Designing a nanobody against GMP synthase

The target is a glutamine-hydrolyzing GMP synthase from Phycisphaeraceae, possibly just one domain of the enzyme.

Target sequence: MAIVVTEHHPLETAARLGEILRDHGHRLRVVKLHAGDSLPEDLDNIDGLVSMGGPMGVAETDQHDWIEPEMAFIKQAHDAGLPVTGICLGAQLIAKALGGEVATMDQPEIGWGEVETSFFGTVDPILFGVPWKTPQFHAHGDEVTKCPPGGTPIPLMSTKACKAQAFRVGMTTYGFQFHFEWNRELIGTFLETFKDWVTRSGFDADRVRSECDSRYDLYRHIGDRLCENLSTLVYPLDKRRSA

Starting nanobody: QVQLVESGGGLVQAGDSLRLSCAASGRTVSDFYMAWFRQAPGKEREFVAAITKAGKTTYYADSVRGRFTISKDNAKNTVNLRMNSLKSEDTAIYYCAAVEFYYGGSHKFPRLYDYWGQGTQVTVSS

Here is the predicted structure of the unmutated complex.
Amino acid sequence: MAIVVTEHHPLETAARLGEILRDHGHRLRVVKLHAGDSLPEDLDNIDGLVSMGGPMGVAETDQHDWIEPEMAFIKQAHDAGLPVTGICLGAQLIAKALGGEVATMDQPEIGWGEVETSFFGTVDPILFGVPWKTPQFHAHGDEVTKCPPGGTPIPLMSTKACKAQAFRVGMTTYGFQFHFEWNRELIGTFLETFKDWVTRSGFDADRVRSECDSRYDLYRHIGDRLCENLSTLVYPLDKRRSA
Amino acid sequence: QVQLVESGGGLVQAGDSLRLSCAASGRTVSDFYMAWFRQAPGKEREFVAAITKAGKTTYYADSVRGRFTISKDNAKNTVNLRMNSLKSEDTAIYYCAAVEFYYGGSHKFPRLYDYWGQGTQVTVSS
């Protein structure tokens, strides 16, 4: 039994989330869609799904042949009651697959930004131990504009720029628009690799990188709490053994 | 060297239709994400419509959705904008733009496009 991890770009791996899942005894099956790997044909021996980030737009199915198959797989896993988590692009894929809407923002959200927890977030176990306002890392130009049906009346977390920073669908499907899983090295490599996009979007890549010195430790601590909550509450080993 | 040349602008009355064309040279339109932007006097350049390399995925500004259609013609090496039900607020210089790569969610930001035409004037009288 394994958790399938779909990757869309070489840099955007499961990172600390993957490490924490493995530390809790989960097996991970990485599917590198950007490298031509195929999705599983069925849900046999699959404990759940984690869909990672990437620089693609979910609407661009004519550019990336894995988008429609991945959305179908997400829906199949969700409908079967398997846990599903998406980060950044993965959150947008979940939203689109399950009847939500994704659209381009008026301005990209890049760099360090404080996410706020809504009332529904404060009572969701996934956010226990996560402060109501927390610095997190942002790297997106699209957003979920309508969360799928079957979740809470409003999203679990937001920023001023993006209302759906975290959302739930059903009991065990979660989307997170922000990055809580990236380590310091990956943040730095991202800012170097996509420096042109960051700069043209109106942000100072060097300043964002230097802000790691004051922001990263708290970000990491909070992000690790969230990874722990996902690993123990959304992907519990005891639940899989019971089934 | 990539060059983009717009054509098809003019003076029309409100409610009329108009078709803009952007001819590319140097490379094929299938190499690029392409877009139309417009700029009215005294205003900033604003997004109108965009189309992917393959030509199957399109995006529109809310103000033009349902009235304007962007398309590619690979045989003629053009990107076209069909504009129906024109309004006086559509009066602007219309620019064609192209870029080979962009990060997702970038199609409506002019600063992310590498190649630009010189523009064609569209004037809609009431």

The site includes a partly acidic target loop from Pro55 to Gln63, a stretch from Thr104 to Pro108, and a helical surface bearing Phe194, Trp197 and Arg200. The binder's CDR1 and CDR2 face the acidic loop, while CDR3 spans all three regions. Numbering is sequential along each chain, not by an antibody scheme.

Every structure and outcome here comes from computational prediction, with no binding measured. Each step mutates the baseline, the best design so far.

Step 1 changes binder threonine 52 to serine. This CDR2 threonine lies against target Glu60 and Gln63 and hydrogen-bonds to Asp62. True or false: the variant and the baseline bind about equally?

Prediction: False; the variant binds worse, and the baseline stays. Ser52 only grazes Gln63, and binder Tyr59 loses its hydrogen bond to Glu60. Threonine's methyl group probably helps seat CDR2 on the loop.

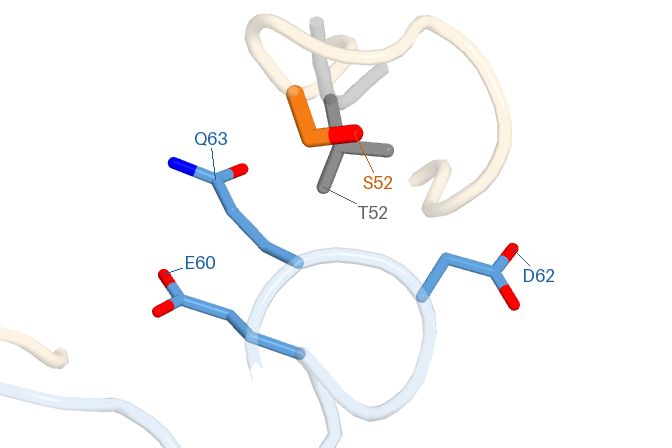
Threonine 52 to serine, with the old side chain in gray, the new in orange, and target Glu60, Asp62 and Gln63 in blue. In every panel, a dashed line is a polar contact in that particular model; the text goes by what most predictions agree on, which may be fewer bonds.

Step 2 changes binder arginine 111 to asparagine in CDR3. The arginine hydrogen-bonds to the backbone of target Arg200. How would you characterise the outcome?

Prediction: Improved binding, so Asn111 is carried forward. It makes only faint contact with Arg200, so new contacts do not explain the gain. Removing a positive charge beside the target's arginine may relieve repulsion.

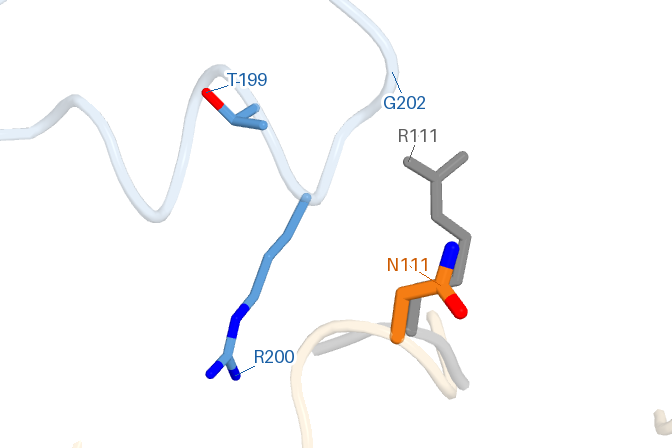
Arginine 111 to asparagine, near target Thr199, Arg200 and Gly202.

Step 3 changes binder tyrosine 59 to alanine and leucine 112 to phenylalanine. The CDR2 tyrosine rests on target Ala59 and hydrogen-bonds to Glu60; the CDR3 leucine sits against Trp197 and Arg200. Does the binder bind better with this pair?

Prediction: No, far worse, and both are dropped. Phe112 keeps leucine's partners, adding Ser201 and a backbone hydrogen bond to Arg200. The new alanine has no lasting contact, however, and binder Thr52 and Thr57 slip off Glu60. A looser hold on that glutamate is a plausible cause, though the mutations are not separated here.

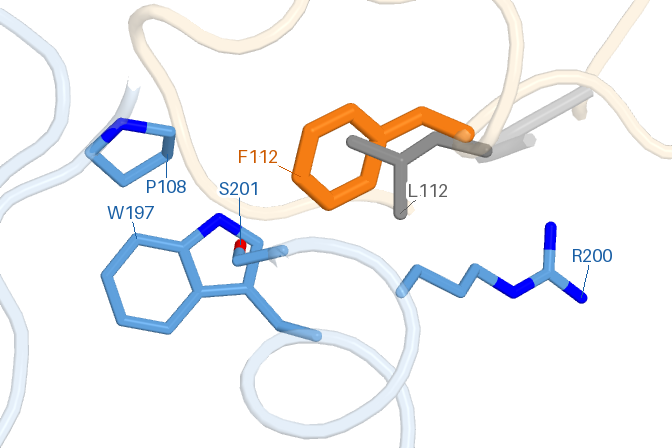
Leucine 112 to phenylalanine, among target Pro108, Trp197, Arg200 and Ser201.

Step 4 changes binder phenylalanine 101 to leucine. This CDR3 ring just brushes target Pro55. True or false: binding stays about the same?

Prediction: False; the variant binds far worse and is set aside. Leu101 makes no stable contact, and binder Tyr33, Thr52 and Thr57 all lose interactions with Glu60, although Tyr102 gains one. The phenylalanine may brace the binding loops, which would let it matter despite touching so little.

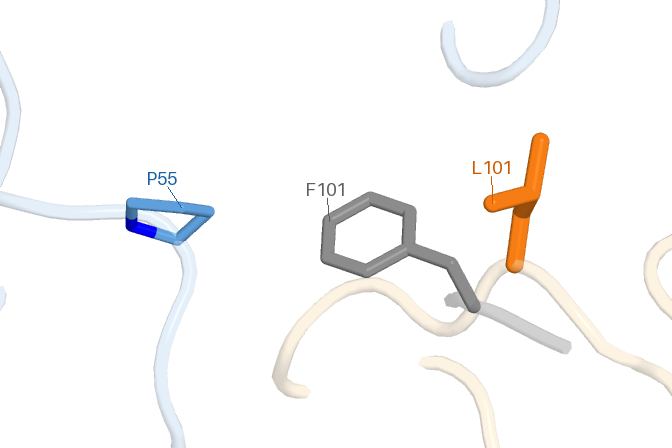
Phenylalanine 101 to leucine, beside target Pro55.

Step 5 changes binder tyrosine 102 to threonine and leucine 112 to aspartate, both in CDR3. The tyrosine lightly touches target Pro55 and Glu60, and the leucine lies on Trp197 and Arg200. What happens to binding?

Prediction: Greatly impaired binding, so the baseline holds. The variant cannot be placed reliably on the target, leaving no contacts to interpret. A charge against tryptophan could be costly, as could losing an aromatic ring from CDR3; either or both may be responsible.

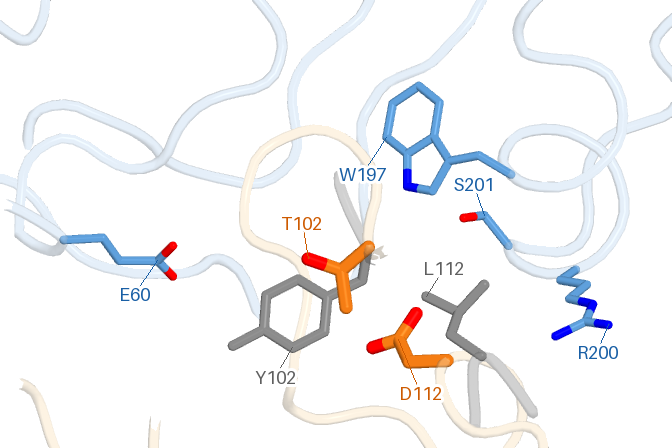
Leucine 112 to aspartate and tyrosine 102 to threonine, overlaid on the earlier design's pose near target Glu60, Trp197, Arg200 and Ser201.

Step 6 changes binder tyrosine 59 to lysine, replacing the side chain that meets target Ala59 and hydrogen-bonds to Glu60. Does the binder bind better?

Prediction: No, far worse, and Tyr59 stays. The lysine forms no salt bridge with Glu60 and only skims target Ala59 and Thr104. As in the alanine variant, binder Thr52 and Thr57 come away from Glu60. A rigid ring with a well-placed hydroxyl seems to suit this spot better than a flexible opposite charge.

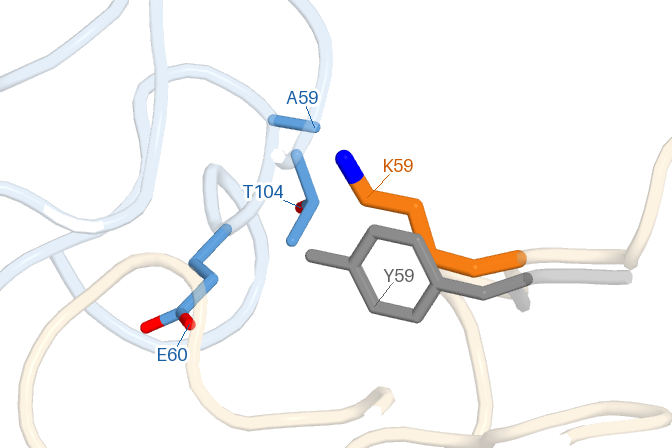
Tyrosine 59 to lysine, near target Ala59, Glu60 and Thr104.

Step 7 changes binder lysine 56 to glycine and tyrosine 103 to proline. The CDR2 lysine leans on target Asp62 and hydrogen-bonds to it through the backbone. The CDR3 tyrosine contacts Pro55, Phe190, Phe194 and Trp197. True or false: the variant and the baseline bind about equally?

Prediction: False; the variant binds better and becomes the baseline. Gly56 keeps the bond to Asp62, and Pro103 still meets Phe194 and Trp197. Binder Ala54 gains a backbone hydrogen bond to Gln63, while Thr57 loses its backbone bond to Asp62. Glycine may let the CDR2 turn settle more comfortably, but this step alone cannot assign the credit.

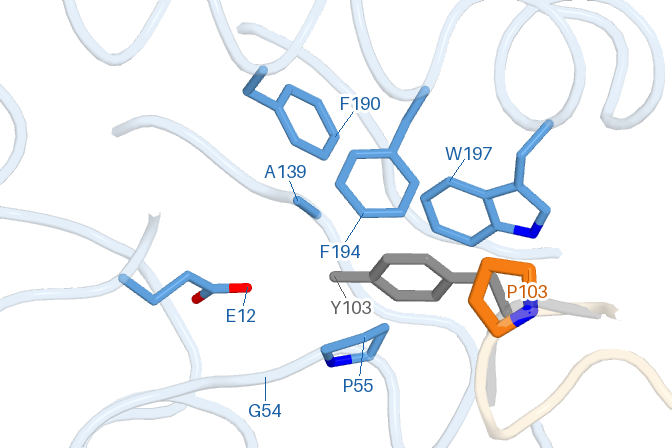
Tyrosine 103 to proline, with target residues including Pro55, Phe190, Phe194 and Trp197.

Step 8 changes binder serine 106 to asparagine. This CDR3 serine hydrogen-bonds to target Trp197. How would you describe the effect?

Prediction: Greatly impaired binding, so Ser106 remains. Asn106 loses the bond and only loosely approaches Thr104, Pro108, Gly141 and Trp197. Binder Lys108 also loses its bond to the backbone of Met105. The larger amide probably cannot take up the position of the small hydroxyl.

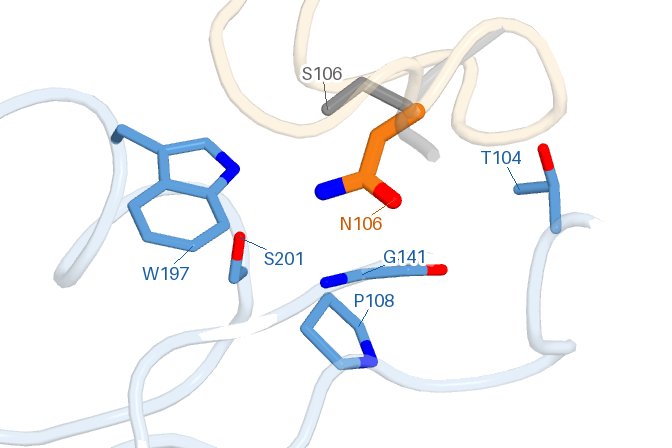
Serine 106 to asparagine, among target Thr104, Pro108, Gly141 and Trp197.

Step 9 changes binder proline 103 to tyrosine, restoring the original residue while keeping Gly56. The proline rests on target Phe194 and Trp197. Does binding improve?

Prediction: No, it is about the same, and the baseline keeps Pro103. Tyrosine regains Pro55 and Phe190 without evident benefit. Either ring appears adequate on this hydrophobic patch, which points to Gly56 as the likely source of the gain in step 7.

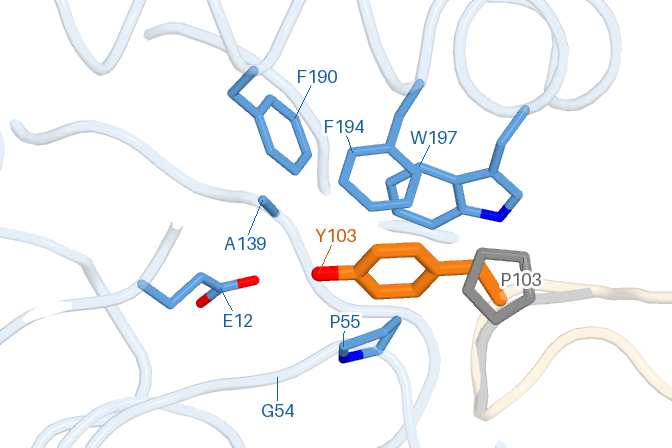
Proline 103 to tyrosine, with target residues including Pro55, Phe190, Phe194 and Trp197.

Step 10 changes binder threonine 57 to arginine. This CDR2 threonine nestles against target Ala59 and Glu60 and hydrogen-bonds to Asp62 and the Ala59 backbone. True or false: the two designs bind about equally?

Prediction: False; the variant binds far worse and is discarded. No trustworthy bound arrangement emerges. Although the loop is acidic, a long arginine probably cannot reproduce threonine's close fit and short-range hydrogen bonds.

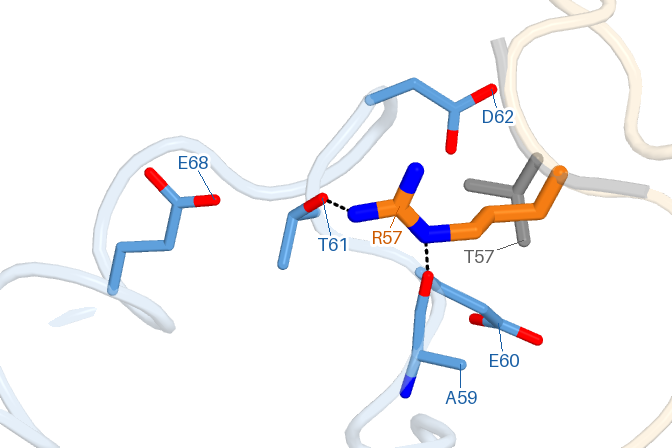
Threonine 57 to arginine, near target Ala59, Glu60, Thr61 and Asp62.

Step 11 changes binder leucine 112 to methionine, where the leucine contacts target Trp197 and Arg200. How would you characterise the outcome?

Prediction: Improved binding, and Met112 joins the baseline. It keeps both partners, reaches Ser201 and adds a backbone hydrogen bond to Arg200. A flexible hydrophobic chain may mould well to the helix. Phe112 makes the same contacts in step 3, so that loss may owe more to the removal of Tyr59.

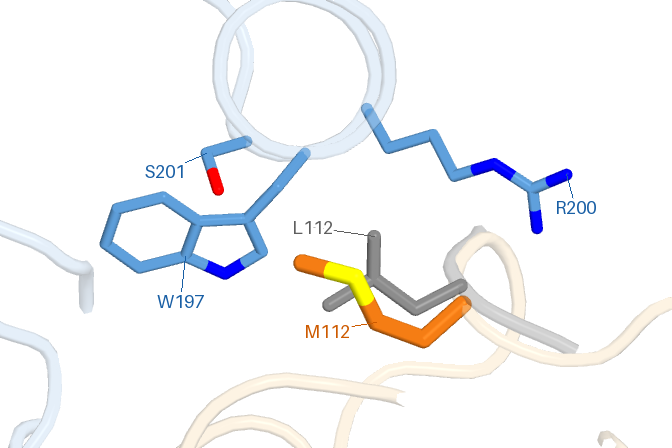
Leucine 112 to methionine, against target Trp197, Arg200 and Ser201.

Step 12 changes binder lysine 53 to proline and phenylalanine 109 to isoleucine. The CDR2 lysine's backbone hydrogen-bonds to target Gln63, and the CDR3 phenylalanine covers Asp106 and Pro108. Does the binder bind better with both?

Prediction: Yes, better, and both are carried forward. Pro53 lies against Gln63, while Ile109 keeps only Pro108. Binder Tyr33 and Tyr59 now press on Glu60, and Pro103 reaches Pro55. Proline may stiffen CDR2 in a useful shape, or isoleucine may let CDR3 sit closer; their contributions are not separated.

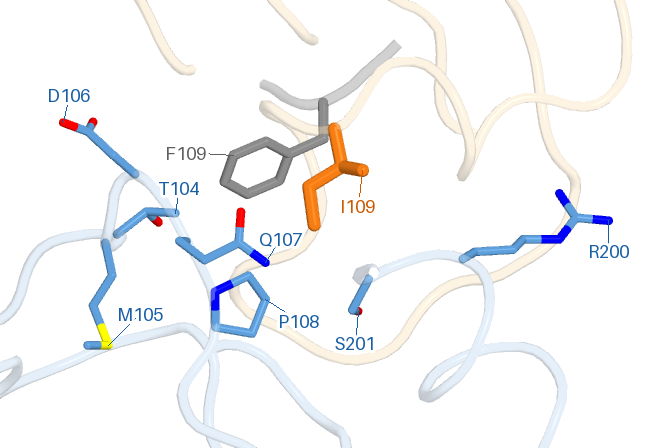
Phenylalanine 109 to isoleucine, near target Thr104, Asp106, Gln107 and Pro108.

Step 13 changes binder threonine 52 to histidine. The threonine still contacts target Glu60 and Gln63 and hydrogen-bonds to Asp62. True or false: the variant binds about as well as the baseline?

Prediction: False; it binds worse, and Thr52 is retained. His52 keeps only Glu60, and binder Tyr33 switches its hydrogen bond from Glu60 to Gln63. Since the smaller serine also falls short, the position seems to need threonine's particular shape along with its hydroxyl.

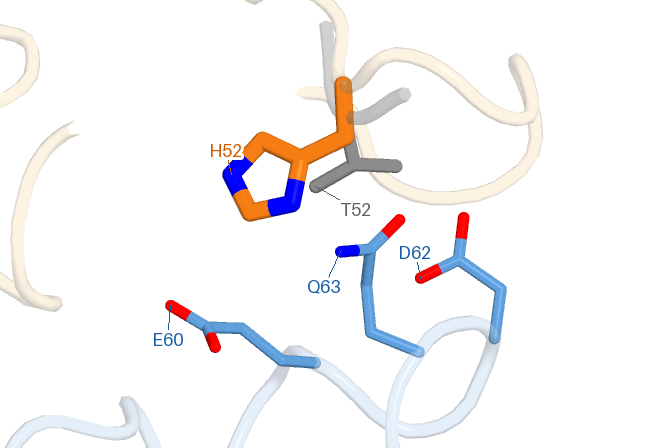
Threonine 52 to histidine, beside target Glu60, Asp62 and Gln63.

Step 14 changes binder tyrosine 33 to glycine and threonine 52 to tryptophan. The CDR1 tyrosine lies against target Glu60 and hydrogen-bonds to it, while the threonine engages Glu60, Asp62 and Gln63. What happens to binding?

Prediction: Greatly impaired binding, and neither is kept. Gly33 has no persistent contact, and Trp52 hardly reaches Glu60 or Gln63. Binder Pro53, Ala54 and Gly56 also lose interactions with the loop. The missing tyrosine and the bulky tryptophan could both contribute.

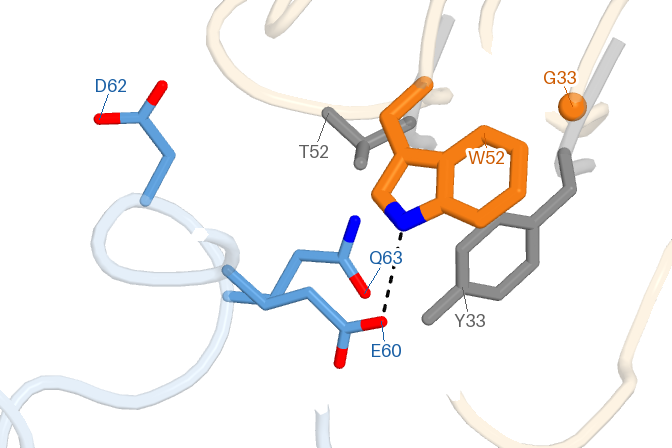
Threonine 52 to tryptophan and tyrosine 33 to glycine, near target Glu60, Asp62 and Gln63.

The best design overall comes from step 12 and carries Pro53, Gly56, Pro103, Ile109, Asn111 and Met112. It is predicted to bind far better than the starting nanobody, with a confidently modelled interface.

Final sequence: QVQLVESGGGLVQAGDSLRLSCAASGRTVSDFYMAWFRQAPGKEREFVAAITPAGGTTYYADSVRGRFTISKDNAKNTVNLRMNSLKSEDTAIYYCAAVEFYPGGSHKIPNMYDYWGQGTQVTVSS

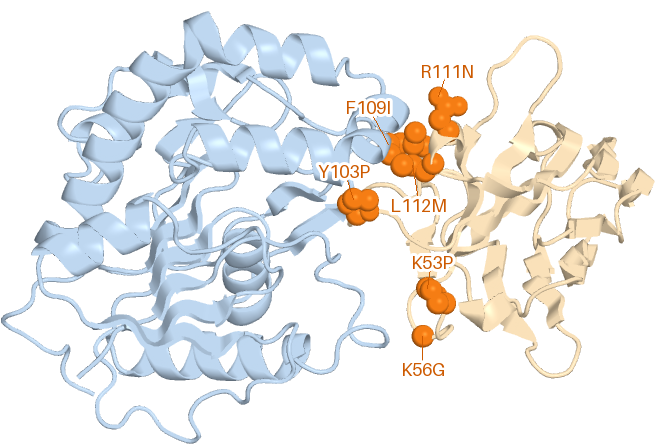
The whole final complex, with the target in pale blue, the binder in pale orange and the mutated side chains as orange spheres.

What does this target want from a binder? The predictions favor a precise fit around target Glu60 and Asp62, carried by binder tyrosines at 33 and 59 and compact threonines at 52 and 57. They favor glycine at 56 and an aromatic Phe101, which probably supports the loops.

Along the target helix, they favor proline or tyrosine at binder position 103, a small hydroxyl at 106, neutral asparagine at 111 and flexible, hydrophobic methionine at 112. Pro53 and Ile109 are favored as a pair. Binder Lys108 and Asp114 form modelled salt bridges with target Asp106 and Arg200, though neither is varied.

The predictions argue against resizing binder Thr52, enlarging Ser106, or putting long positive side chains at 57 or 59 simply because the target loop is acidic.